User: My target is a DUF4258 domain-containing protein from Sphingomonadaceae, possibly just one domain of it: MIAFDIDDAGIHTRGRSSLTRHARQRMKDRSIPLSIIEALLDFGERMPCGNGTETCFFTKKSWRHFAAYLGLEARYFERYRSVYVVVANDGEVITTCWRH

The starting design is a 68-residue minibinder: PPPSREELRAELRRMVRDYIRKRLANPPSVEAFDDALFILLEYKRSASDREALRRFEEAFLAKLRAQQ

Folding the sequences together gives this model.
Amino acid sequence: MIAFDIDDAGIHTRGRSSLTRHARQRMKDRSIPLSIIEALLDFGERMPCGNGTETCFFTKKSWRHFAAYLGLEARYFERYRSVYVVVANDGEVITTCWRH
Amino acid sequence: PPPSREELRAELRRMVRDYIRKRLANPPSVEAFDDALFILLEYKRSASDREALRRFEEAFLAKLRAQQ
């Protein structure tokens, strides 16, 4: 069942991915929507960091694929091309940030 | 005469699109922007399956009614 109540809906219907307490704080501090993090996990490229984690981010190709998926609404998300997440080996999102 | 089932579903799709665009173009908060993006993504995921789309549309209408 799809749940659309953001104010009262349990985070579990939107949180298909687990985020650490740190990642949730960074998300809020940096004004990064949860749904952008979820989109990154679905569409982004992954690169190992050398410590058992991966960085997940948009490349030109993966952004183009995501934008094509969204259609005309993609124009509202251009600024998020530079967001990335760091993911632990168990799939948990450790942090998120804007890339320079 | 009352609208056909197809006319009602077409109107619903326009309502979904308008709701999404309004909140994405001029969001009152990050949470509102995130809500609209979530709904957009669920709508896109539902588009490939008639039953999923029907459930999405019913959930969207329930959400709107709860906001009254």

How does it sit?

Reply: Every structure and outcome here comes from prediction, with nothing measured experimentally. The binder's second helix makes most of the contacts. Its F33, L37 and L40 lie against a largely hydrophobic target surface that includes P33, I36, L70, F77 and Y80, while its D34 bonds to the target's R14, L34 and S35. The first helix meets the target around E73 and Y76, and the second and third helices surround the target's F4. This design is the reference until a mutant outranks it.

User: What does the mutation E31R do?

Reply: It ranks about the same. The binder's E31, in the second helix, has no stable contact, and arginine only grazes the target's I11. The binder's D34 loses its salt bridge to the target's R14, at no evident net cost.

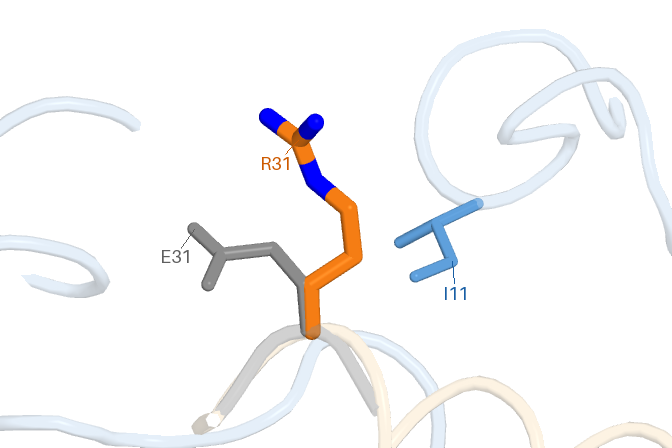
E31R near the target's I11, with the old side chain gray, the new one orange and target residues blue. In every panel, a dashed line is a polar contact in that particular model; the description keeps to bonds found in a majority of the models.

User: What about R17K?

Reply: The prediction hardly moves. In the first helix, arginine brushes the target's E73, whereas lysine keeps the positive charge but finds no lasting partner. So faint a contact probably contributes little.

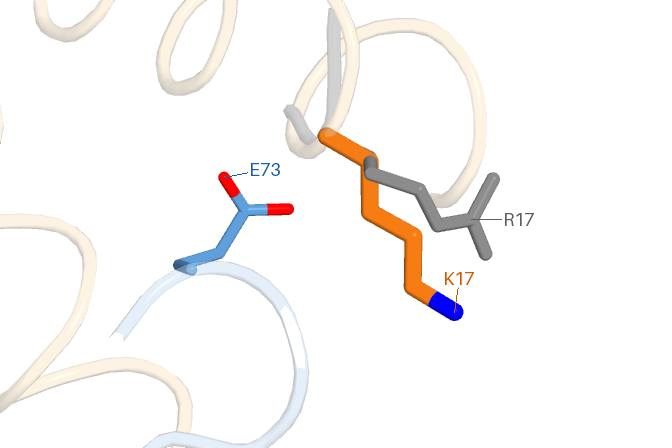
R17K beside the target's E73.

User: And R21E?

Reply: There is no predicted gain or loss. The binder's R21 forms a salt bridge with the target's E73 but sits near the like-charged R75. Glutamate reverses that arrangement, pairing with R75 while lying near E73, and also packs against and hydrogen-bonds to the target's Y76. Either charge seems to meet both attraction and repulsion here.

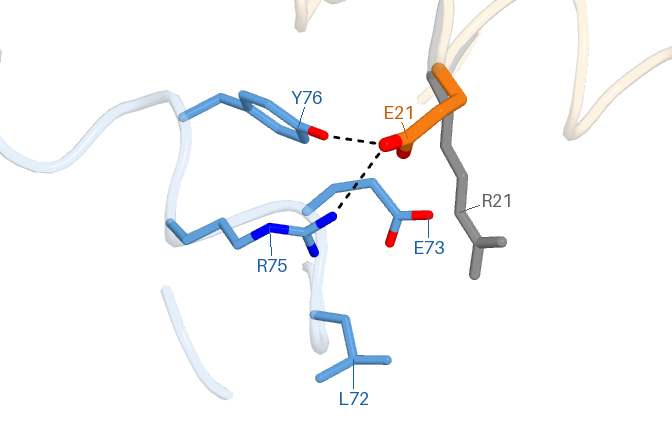
R21E with the target's E73, R75 and Y76.

User: How does L37R fare?

Reply: It ranks lower. Leucine in the second helix rests against the target's S35, I36 and F77, and with arginine the model cannot place the binder reliably. A long, charged side chain probably suits this mostly nonpolar spot poorly.

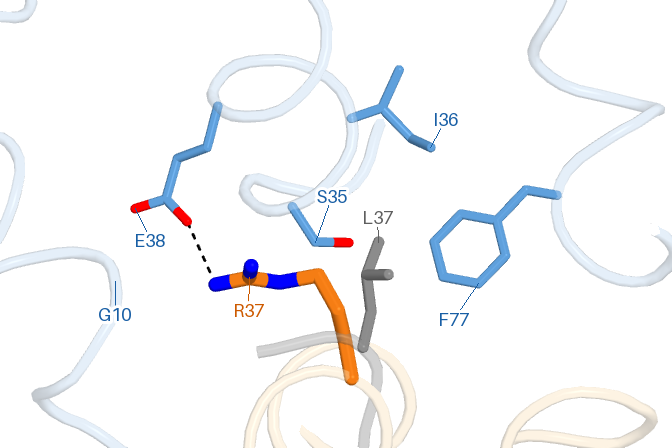
L37R with the target's S35, I36 and F77.

User: What happens with F38I?

Reply: This mutation is expected to hurt. The binder's F38 lies against the target's F4 and R14, and the mutant has no dependable pose. A flat ring can pack with both an aromatic group and an arginine, which the shorter, branched isoleucine may do less well.

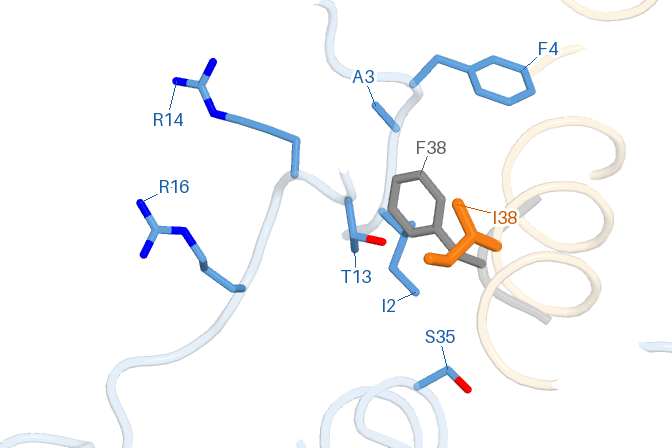
F38I with the target's F4 and R14.

User: And L41F?

Reply: It ranks level with the reference. The binder's L41 lightly touches the target's S35, F66, Y69 and L70, while phenylalanine only skims Y69. The extra bulk brings no closer packing.

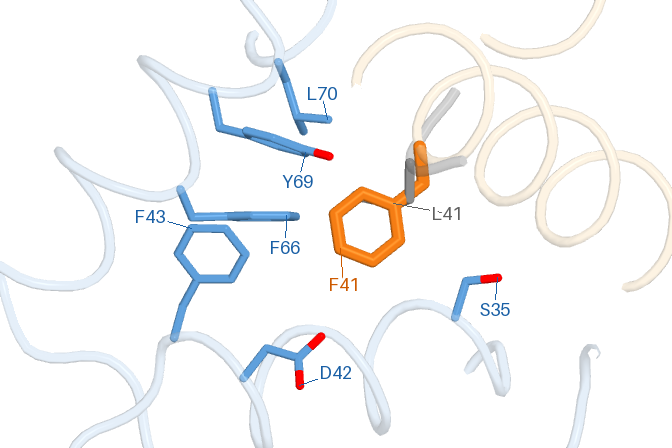
L41F with the target's S35, F66, Y69 and L70.

User: What does I20V do?

Reply: The modelled interaction gets stronger, and this mutant becomes the reference. Both isoleucine and the smaller valine, in the first helix, only graze the target's E73, and the binder's L40 loses its packing on the target's F77. These contacts do not explain the gain.

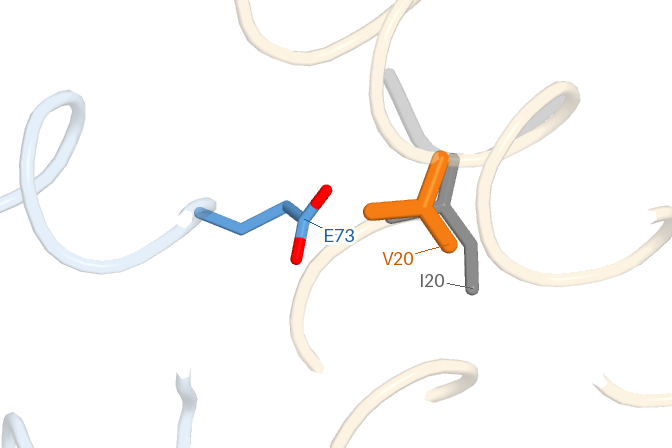
I20V near the target's E73.

User: With V20 in place, what about L37I?

Reply: The ranking is essentially unchanged. Isoleucine keeps leucine's contacts with the target's S35, I36 and F77 and adds P33. The binder's L40 regains the target's F77, while the binder's F33 loses it. A similarly sized aliphatic side chain apparently serves as well.

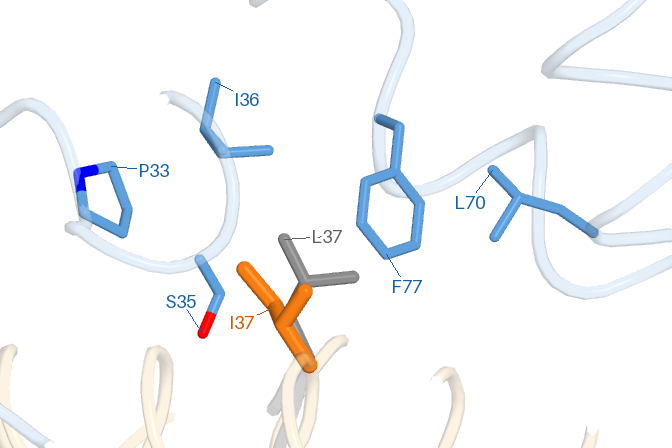
L37I with the target's P33, S35, I36 and F77.

User: How about A25P?

Reply: It is expected neither to help nor to hurt. Alanine and proline in this binder loop both rest on the target's Y76. The pose shifts, however, and among other changes the binder's F38 trades the target's F4 for L34 and S35. The differences seem to balance out.

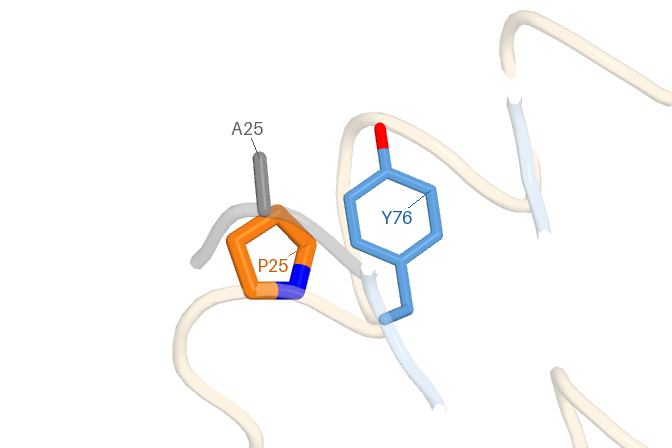
A25P against the target's Y76.

User: What does L40F do?

Reply: It brings a predicted loss. In the reference, this second-helix leucine lies against the target's L70 and E73, and phenylalanine leaves the binder's placement uncertain. The ring is hydrophobic too, so its size or shape may be the problem.

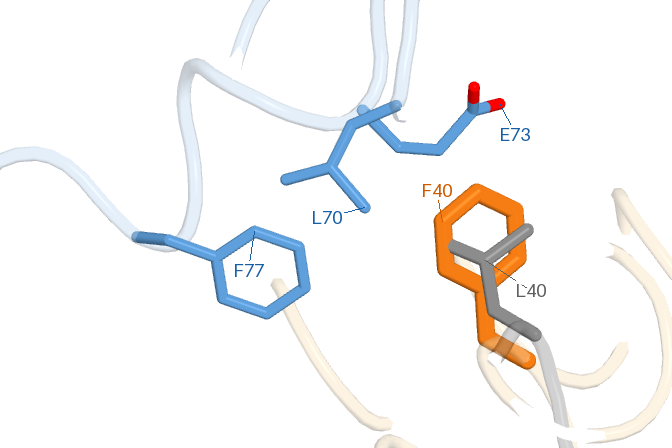
L40F with the target's L70, E73 and F77.

User: And L40S?

Reply: This mutant is much less likely to bind, by the model. No trustworthy pose emerges, and a small, polar serine presumably cannot replace leucine's packing on the target's L70 and E73. Together with L40F, this suggests a need for a medium-sized nonpolar side chain.

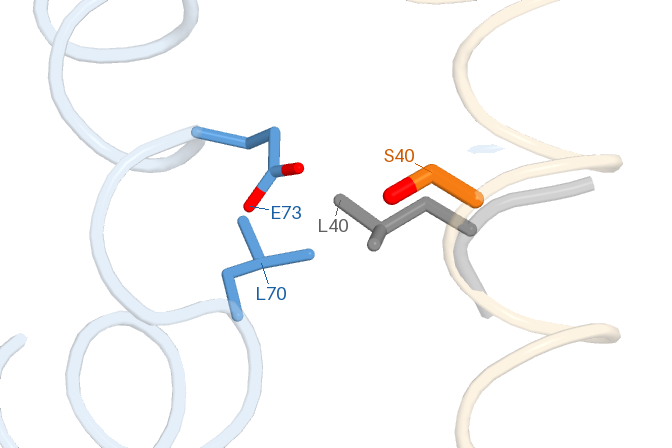
L40S with the target's L70 and E73.

User: How does D34M fare?

Reply: It ranks far lower. The binder's D34 forms a salt bridge with the target's R14 and hydrogen bonds to H12, S35 and the backbone of L34 and S35. With methionine, the model finds no reliable arrangement. That side chain cannot stand in for a carboxylate, so losing the polar network is the likely cause.

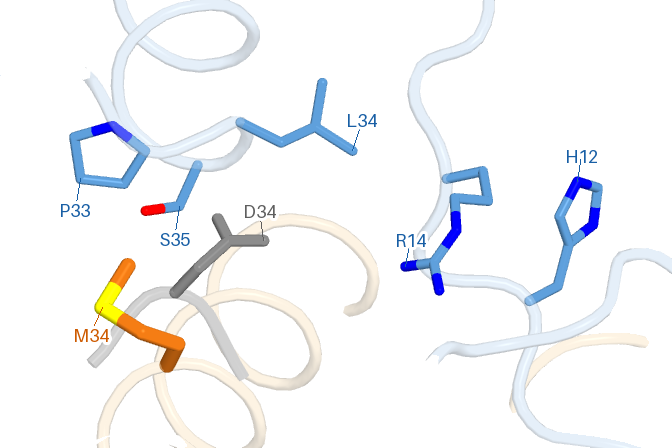
D34M with the target's H12, R14, L34 and S35.

User: What about F56M?

Reply: The modelled interaction weakens. The binder's F56, in the third helix, packs against the target's F4, and the mutant's pose is uncertain. Flexible methionine may offer a poorer packing surface than the ring, or support the binder's own fold less well.

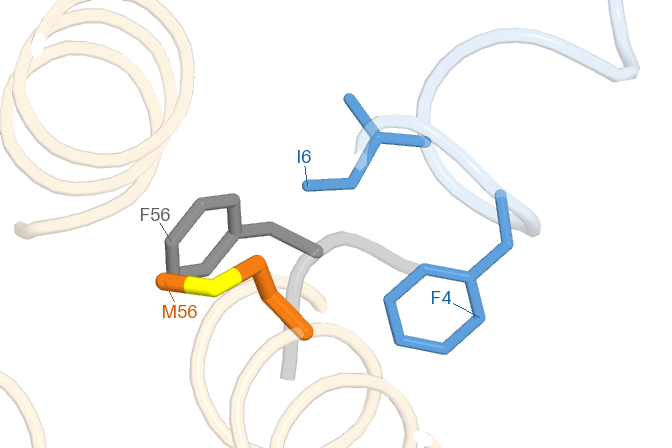
F56M with the target's F4 and I6.

User: What happens with F33S?

Reply: It gives a large predicted gain and becomes the reference, keeping V20. The binder's F33 lies against the target's P33, Y76, F77 and Y80, whereas serine touches Y80 and hydrogen-bonds to it. Elsewhere, the binder's V20 settles on the target's E73 and its R21 on Y76, while its F56 leaves the target's F4. The new bond may help, or removing the ring may let the helices seat better; this mutant cannot separate the two.

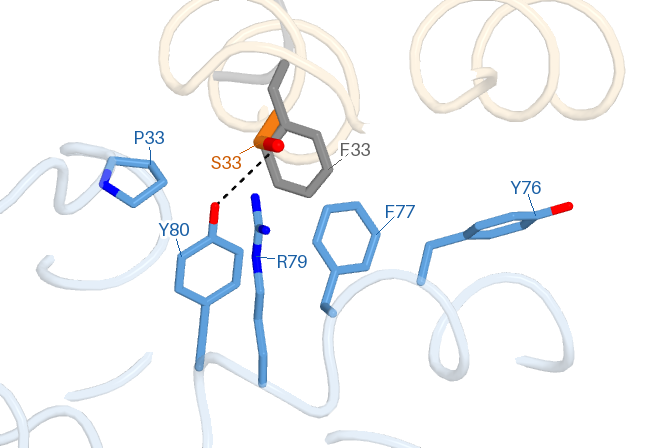
F33S with the target's P33, Y76, F77 and Y80.

User: On that reference, what does R17A do?

Reply: It makes no real difference to the ranking. The binder's R17 now packs against the target's E73, which alanine only brushes, and the binder's V20 picks up the target's Y76 and F77. The long, positive side chain appears dispensable.

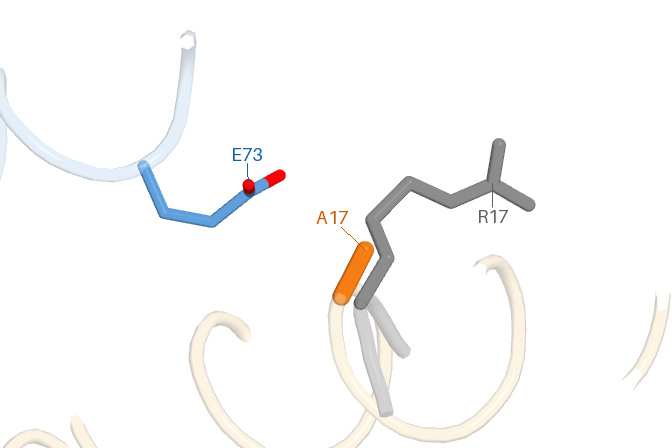
R17A beside the target's E73.

User: And E42Q?

Reply: Predicted binding stays about the same. The binder's E42, in the second helix, rests on the target's H12, while neutral glutamine has no consistent contact. The binder's R21 also loses its salt bridge with the target's E73, so neither interaction looks essential.

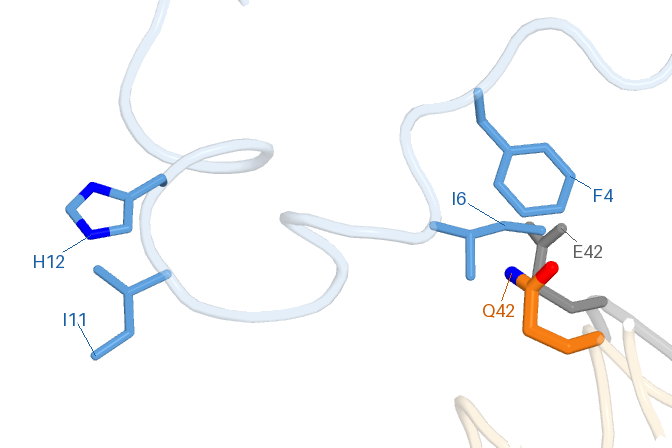
E42Q with the target's F4, I11 and H12.

User: What about L37H?

Reply: The predicted loss is large. The binder's L37 now nestles among the target's S35, I36, F66, L70 and F77, and with histidine the model cannot settle on a pose. A polar ring probably fits this hydrophobic patch badly, consistent with arginine ranking lower and isoleucine holding level.

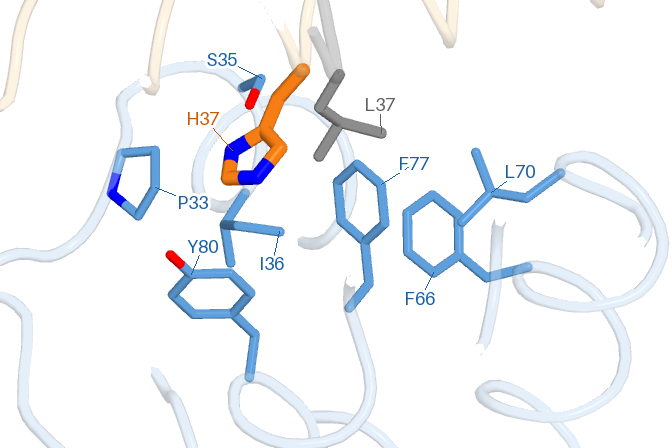
L37H with the target's S35, I36, F66, L70 and F77.

User: Which design is best overall, and what does this target want?

Reply: The best carries I20V and F33S. It ranks far above the start, and its interface is predicted with confidence: PPPSREELRAELRRMVRDYVRKRLANPPSVEASDDALFILLEYKRSASDREALRRFEEAFLAKLRAQQ

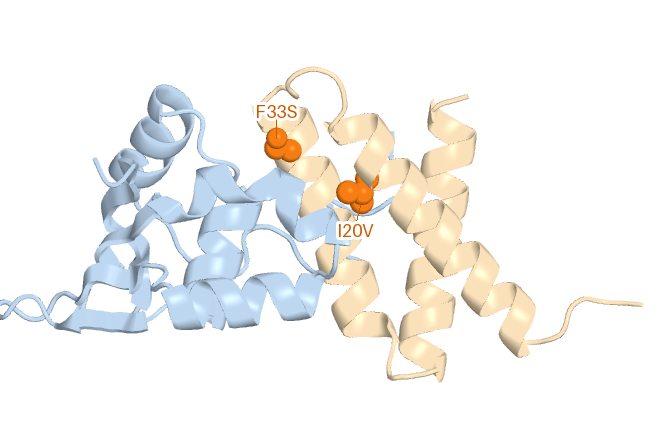
The whole final complex, with the target pale blue, the binder pale orange and the side chains that differ from the start as orange spheres.

The predictions favor an interface carried by the binder's second helix. Position 34 calls for aspartate, bonding to the target's R14, S35 and the neighboring backbone. Position 37 suits leucine or isoleucine against the target's I36 and F77, and position 40 suits leucine against its L70. Phenylalanine is preferred at binder position 38, on the target's F4 and R14, and at 56, which ends up on the target's I11.

Smaller side chains are favored at two binder positions: serine at 33, hydrogen-bonded to the target's Y80, and valine at 20, for reasons that remain unclear. The substitutions tried at binder positions 17, 21, 25, 31, 41 and 42 change little.

The predictions argue against charged or polar residues at 37, a much smaller or bulkier residue at 40, removing the carboxylate at 34, and giving up the rings at 38 and 56.